# Design review: a nanobody against a Fibrobacter DUF4176 protein

The target is a DUF4176 domain-containing protein from Fibrobacter.

Target sequence: MINGNYVEFLDNLNYGEEMYLKYKGKIYFVEGWHETKDPSKYFMCCFLVKGETEGQDKEYLWKTYKASLSECAQEFLEQPIFEGKKLPEIEREVEWVDDELG

Starting nanobody, numbered sequentially: EVQLVESGGGLVQAGGSLRLFCAASGFTIRYYQTAWLRQAPGKRREWVATIFVTGTIQYADSVKDRFTISRDNAKNTVSLQMNSLKPEDTAIYFCARPKYFLDPEGDIVARYWGQGTQVTVSS

This is the structural model for those sequences.
């Protein structure tokens, strides 16, 4: 479980909360939101944090548009983007970092 | 301790401009989304604009093309440039670090709020 809080992590993921995950020395960022110009369109993305966050939108590990954040979250969990693994396979080795990185 | 402090509000004539600032302390602003909201007298608080971690920006339709949100990571601030102001823009403006983005009904749940800055637009 992510620091023993995997259920809480999944709940926050379904709400699109910006979250930072540390795995094997790398920090991953995930965030989702509602596209305000299209009430049926939700976005979620994941990328590696390499110091600067604004220039990294060009190097997404994954991103998707779905009809809900829950559907985005379901797709996120299927992605083998964590050193070739899916998050559920390795979540016990993942640190969910709090509001401060580190 | 996490704090957000708004500044730059004031009285301005219709058609004029103001720039609001949100100074963050206790956290690094580039790692979190920041939203501006406003509350006019007798009305519920409404969303104005958000800048996301990626740099993606969203605006409420009522302020699109007149307001510009920006983030200065070096100063740990977010600003809201407000141009072509109208009497309807009169409100207390708040910056916030939301817990998550937009309730479809326009309610925003925020982890942290500022105390607000008054903007008054006279005709």
């Amino acid at each position: 479980m992510i620091n023993g809080n995997y259920v809480e992590f999944l709940d926050n993921l379904n709400y699109g909360e910006e979250m930072y995950l540390k795995y094997k020395g790398k920090i991953y960022f995930v965030e989702g939101w509602h596209e305000t110009k299209d009430p049926s369109k939700y976005f979620m993305c994941c990328f590696l944090v390499k110091g600067e966050t604004e220039g990294q939108d060009k190097e997404y590990l994954w991103k998707t548009y779905k009809a809900s954040l829950s559907e985005c979250a379901q797709e996120f969990l299927e992605q083998p983007i964590f050193e070739g693994k899916k998050l559920p396979e390795i979540e016990r080795e993942v640190e969910w970092v709090d509001d401060e990185l580190g | 301790e996490v704090q957000l402090v708004e500044s730059g509000g004031g009285l301005v004539q219709a058609g004029g401009s103001l720039r609001l600032f949100c100074a963050a302390s206790g956290f690094t602003i580039r790692y979190y989304q920041t939203a501006w909201l406003r509350q006019a007298p007798g009305k519920r608080r409404e969303w104005v604009a958000t800048i996301f971690v990626t740099g993606t920006i969203q605006y409420a339709d009522s302020v699109k093309d007149r307001f510009t949100i920006s983030r200065d990571n070096a100063k740990n601030t977010v600003s809201l440039q407000m141009n072509s102001l109208k009497p309807e823009d009169t409100a207390i403006y708040f910056c916030a670090r939301p817990k998550y983005f937009l309730d479809p009904e326009g309610d925003i749940v925020a982890r942290y709020w500022g105390q607000g800055t008054q903007v008054t637009v006279s005709s």

All structures and binding outcomes here are computed predictions, not measurements.

## 1. R30T/V53K/R111Y

Binder R30 and R111 form salt bridges with target E52 and E17, respectively, while binder V53 rests against target F29 and T53. Predicted affinity is far lower than for the starting design. No reliable pose emerges, possibly because the acidic surface loses its arginine partners.

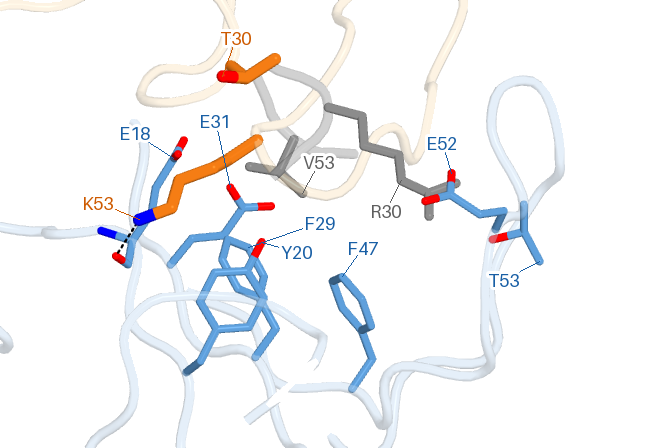
V53K and R30T near target F29, E52 and T53, with old side chains gray, new ones orange and target residues blue. Dashes in these pictures mark polar contacts in a single prediction; the text counts only contacts that most of the models share.

## 2. I29V/T54D/R111Y

Binder I29 has no steady contact, T54 touches target F47, and binder R111 pairs with target E17. The candidate scores far below the incumbent. The model cannot place it confidently; the lost charge pair may contribute, but no replacement is isolated.

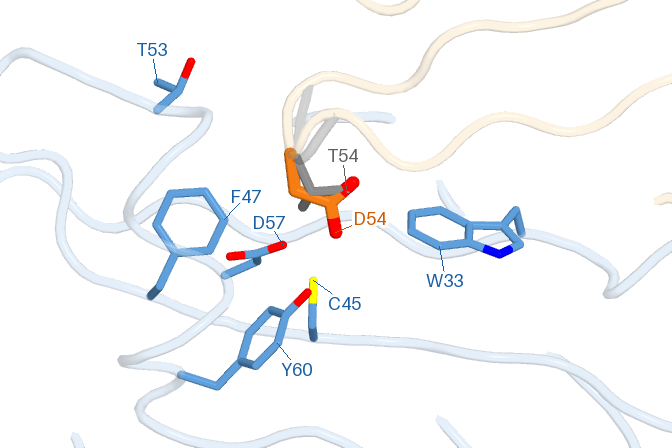
T54D, laid onto the incumbent's pose, near target F47, D57 and Y60.

## 3. Y100F/R111Q

In CDR3, Y100 lies against target Y15, and binder R111 bridges to target E17. This pair is predicted to be strongly deleterious. Without a dependable pose, contacts cannot show whether the missing hydroxyl or the missing charge matters.

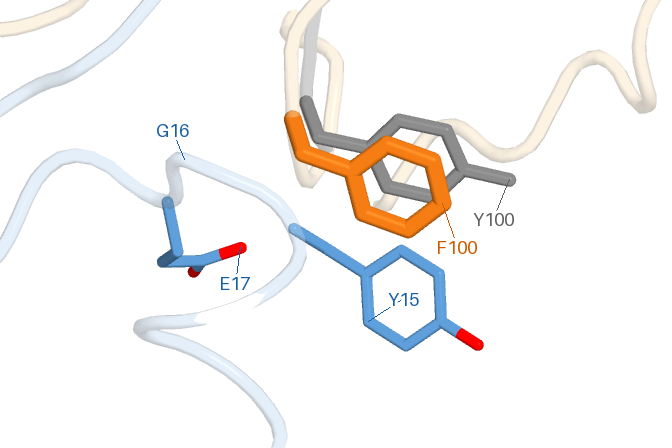
Y100F beside target Y15, G16 and E17.

## 4. Y31V/T54R

Binder Y31 touches target Y20 and L101, its backbone hydrogen-bonding to the former; binder T54 meets target F47. Predicted affinity decreases sharply. Placement is uncertain, though valine offers less surface than tyrosine and arginine may crowd position 54.

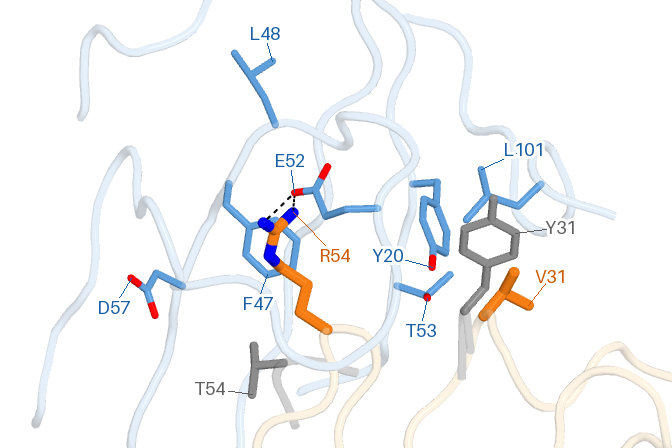
T54R and Y31V near target Y20, F47 and L101.

## 5. F52M/Q58N

In CDR2, F52 covers target E31 and W33, while binder Q58 hydrogen-bonds to the target's H34 backbone and touches T36. By the model, the candidate is much less likely to bind. It finds no convincing pose, perhaps because methionine lacks a flat ring and asparagine has less reach.

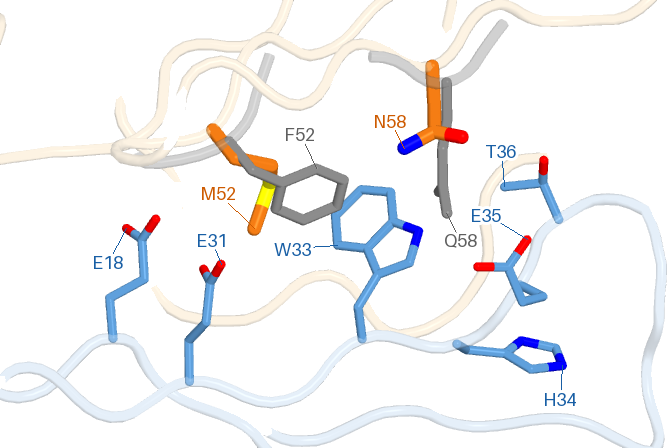
Q58N and F52M near target W33, H34 and T36.

## 6. Q33R/T54V

Q33 in CDR1 hydrogen-bonds to target E18, and binder T54 contacts target F47. Predicted affinity increases, making this the incumbent.

Binder R33 forms salt bridges with target E18 and E31 and hydrogen bonds to the G16 and G32 backbones. Binder V54 touches target W33 and F47, while binder R30 loses its bridge to target E52. Arginine plausibly suits this acidic site, though valine may share the credit.

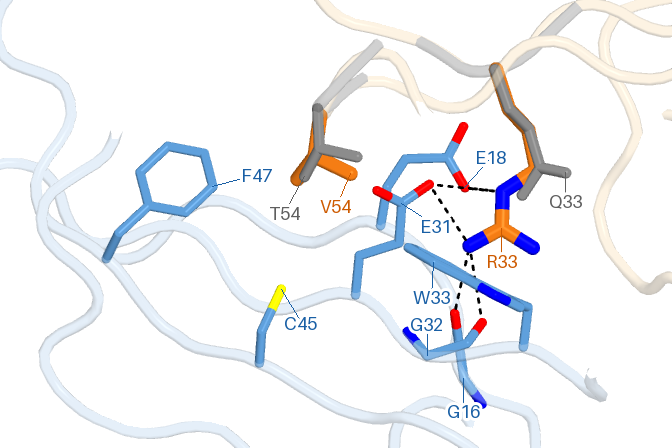
T54V and Q33R among target E18, E31, W33 and F47.

## 7. Y32H/Y100F

Binder Y32 leans on target E18 and D99, and binder Y100 on target Y15. The replacements are predicted to be neutral and are not kept. Histidine hydrogen-bonds to target E18; phenylalanine retains the Y15 contact and bonds to target E17 through its backbone. Neither tyrosine hydroxyl appears essential here.

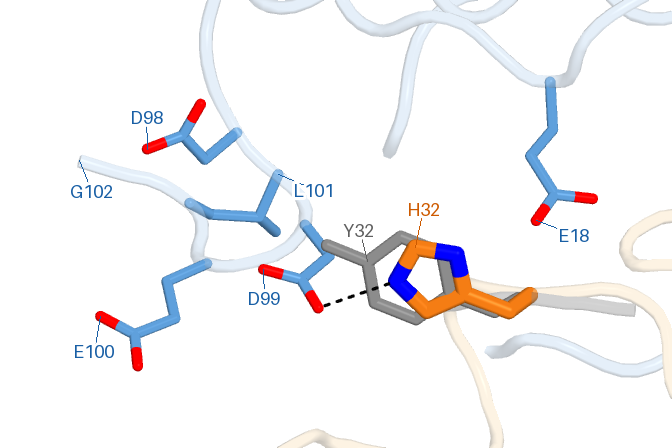
Y32H near target E18 and D99.

## 8. Y32D/V54K

Binder Y32 contacts target E18 and D99, while binder V54 sits against target W33 and F47. Predicted affinity is much lower. The pose is unresolved; aspartate may repel the nearby carboxylates, and lysine may fit poorly beside the aromatic rings.

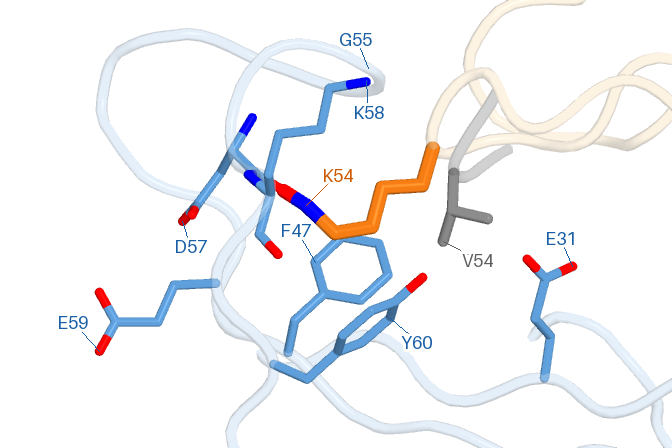
V54K near target F47, K58 and Y60.

## 9. Y31R/V54D

Binder Y31 lies against target Y20 and L101, and binder V54 against target W33 and F47. The candidate scores far above the incumbent and takes its place.

Binder R31 keeps the backbone bond to target Y20. Binder D54 touches target F47 and hydrogen-bonds to Y60, and binder F101 gains contact with target W33. The new bond may help, but aspartate also appeared in candidate 2, so the accompanying residues probably matter.

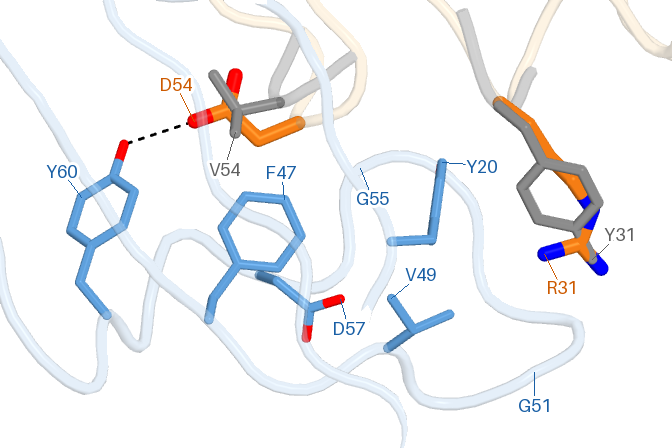
V54D and Y31R near target Y20, F47 and Y60.

## 10. Y32L/R111E

Binder Y32 now touches target E18 and Y20; binder R111 still pairs with target E17. Predicted affinity decreases. Leucine keeps only the E18 contact, and glutamate has no stable partner. Charge reversal near target E17 is a likely cost, even though binder R30 regains its bridge to target E52.

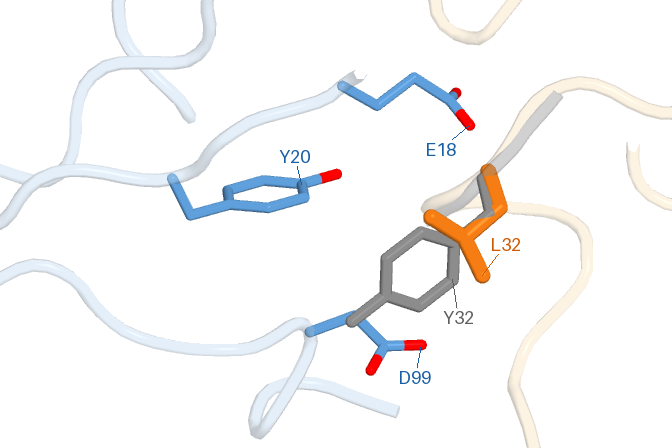
Y32L beside target E18, Y20 and D99.

## 11. F52W/D54N/F101L

Binder F52 contacts target W33 and F43, and binder D54 bonds to target Y60. F101 in CDR3 nestles among target W33, H34, Y42 and L69. The combination is predicted to be highly deleterious. No trustworthy pose results; resizing both phenylalanines may spoil the fit around target W33, and the lost charge may also count.

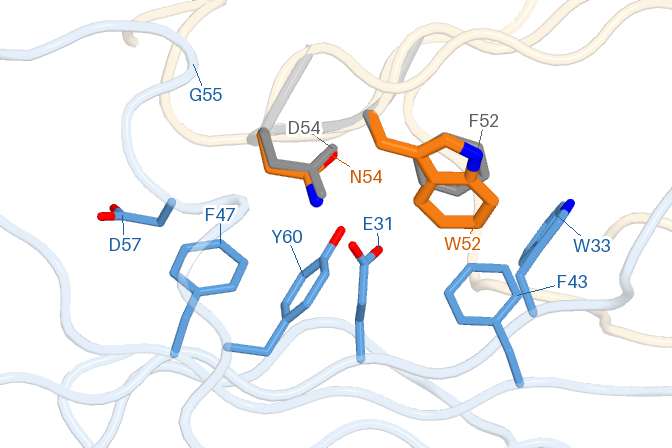
D54N and F52W, laid onto the incumbent's pose, near target W33, F43 and Y60.

## 12. R33K/F52W/P98L

Binder R33 engages target E18, E31 and the G16 and G32 backbones, while binder F52 and P98 touch target W33. This candidate is far less likely to bind, by the model.

Lysine keeps the salt bridges but loses the backbone bonds, suggesting that charge alone is insufficient. Tryptophan loses target F43 and leucine leaves target W33, so either could also be responsible.

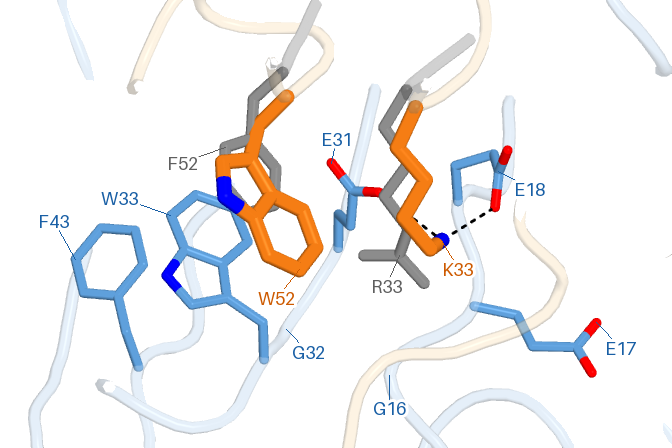
R33K and F52W among target G16, E18, E31 and W33.

## 13. Y32K/T56V/F101S

Binder Y32 meets target E18 and Y20, binder T56 grazes target K58 and Y60, and binder F101 contacts target W33, H34, Y42 and L69. Predicted affinity decreases steeply. Lysine pairs with target D98, valine makes no lasting contact, and serine loses target Y42 and L69. Reduced hydrophobic burial is a plausible cause.

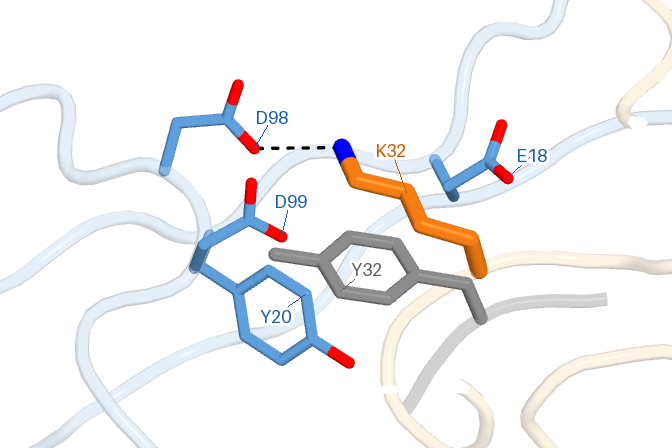
Y32K near target E18, Y20 and D98.

## 14. V53E/D54E

Binder V53 rests on target F29, and binder D54 contacts target F47 and Y60. The candidate scores far below the incumbent. Binder E53 bridges to target K58 but approaches target E31, while binder E54 keeps the Y60 bond and leaves target F47. Repulsion and extra length probably outweigh the new bridge.

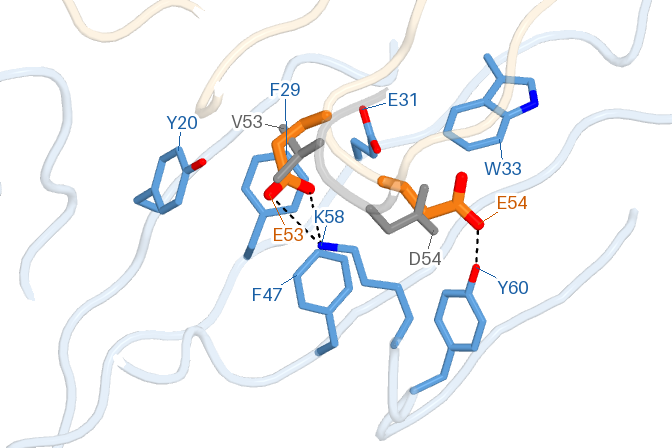
D54E and V53E near target F29, E31, K58 and Y60.

## 15. D54T/F101Y

Binder D54 hydrogen-bonds to target Y60, and binder F101 reaches target Y42 and L69 as well as W33 and H34. Predicted affinity is far lower. Threonine only brushes its neighbors, and tyrosine loses target Y42 and L69. The missing bond, or a hydroxyl unsuited to that pocket, could explain the drop.

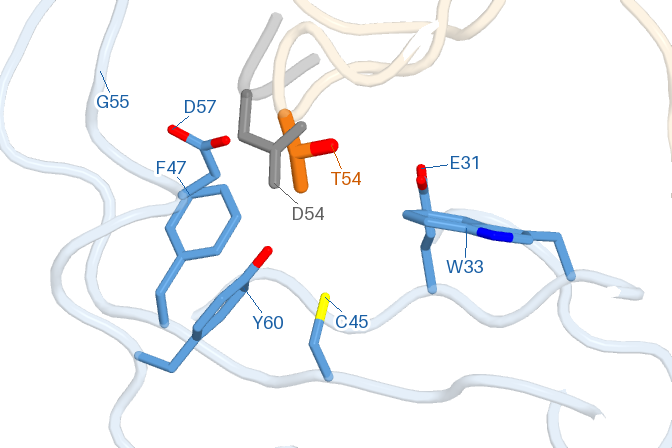
D54T near target W33, F47 and Y60.

## 16. Q58H/R111H

Binder Q58 bonds to the target's H34 backbone, and binder R111 pairs with target E17. Predicted affinity is essentially unchanged, so the incumbent stays. Binder H58 touches target T36 and F43, and binder H111 hydrogen-bonds to target E17, apparently offsetting what is lost.

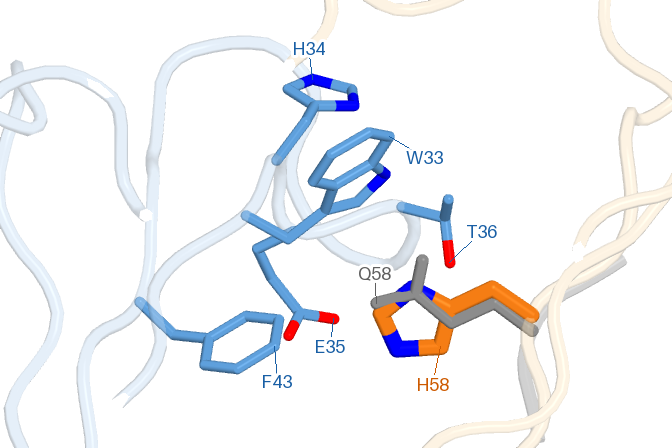
Q58H beside target H34, T36 and F43.

## 17. T28S/I29V/Y32H

In CDR1, T28 and I29 lack steady contacts, while Y32 touches target E18 and Y20. The replacements are predicted to be beneficial and are carried forward.

Binder H32 hydrogen-bonds to target E18 and D99. Binder R31 gains a bridge to target D57, although binder R33 loses its bridge to target E18. Histidine's polar ring may help, but it gave no net gain in candidate 7. Binder S28 and V29, still without contacts, could contribute by adjusting the loop.

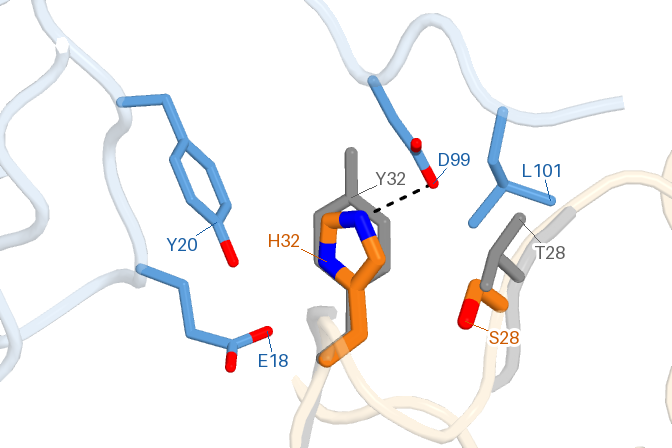
Y32H and T28S, with target E18, Y20 and D99.

## 18. F101M/R111K

Binder F101 occupies the pocket of target W33, H34, Y42 and L69, and binder R111 bridges to target E17. The candidate scores level with the incumbent and is not adopted. Methionine retains all but L69, and lysine pairs with target D99, while binder K99 loses its bridge to target E17. Preserving hydrophobicity and charge seems sufficient.

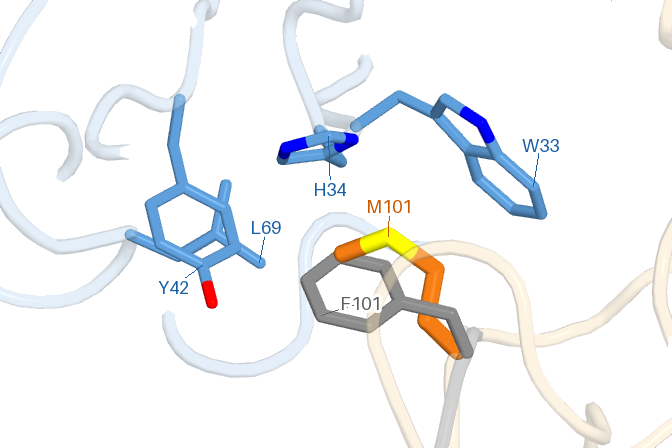
F101M among target W33, H34, Y42 and L69.

## What the predictions favor

The best design overall is candidate 17, carrying T28S/I29V/Y31R/Y32H/Q33R/T54D, with predicted affinity far higher than the start.

Final sequence: EVQLVESGGGLVQAGGSLRLFCAASGFSVRRHRTAWLRQAPGKRREWVATIFVDGTIQYADSVKDRFTISRDNAKNTVSLQMNSLKPEDTAIYFCARPKYFLDPEGDIVARYWGQGTQVTVSS

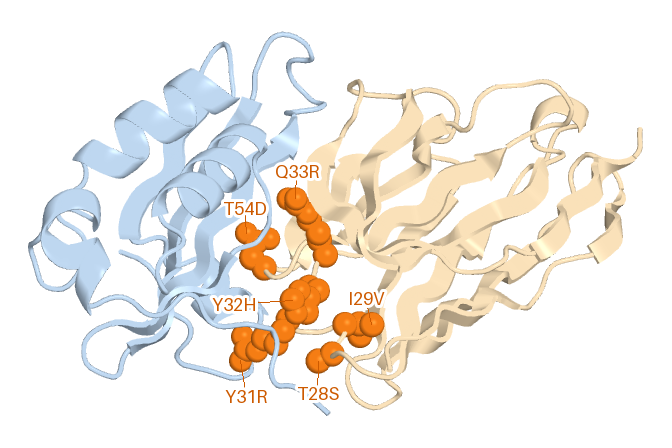
The final complex, with the target pale blue, the binder pale orange and side chains that differ from the start as orange spheres.

Every candidate combines replacements, so preferences at single positions are inferences. The predictions favor positive charges and hydrogen-bond donors facing the target's acids. Binder R33 reaches target E31 and the nearby backbone, binder R30 and R31 pair with target D57, and binder H32 links target E18 and D99. Binder position 111 accepts arginine, lysine or histidine.

Around target W33, the model prefers closely fitting nonpolar groups from the binder: F52, P98, and phenylalanine or methionine at 101. In CDR2, it also favors compact V53 against target F29, aspartate at 54 within reach of target Y60, and glutamine or histidine at 58.

The binder changes to avoid, by these predictions, are acids at 32 or 111, charges at 53, long side chains at 54, a different size at 52, and hydroxyl-bearing residues at 101.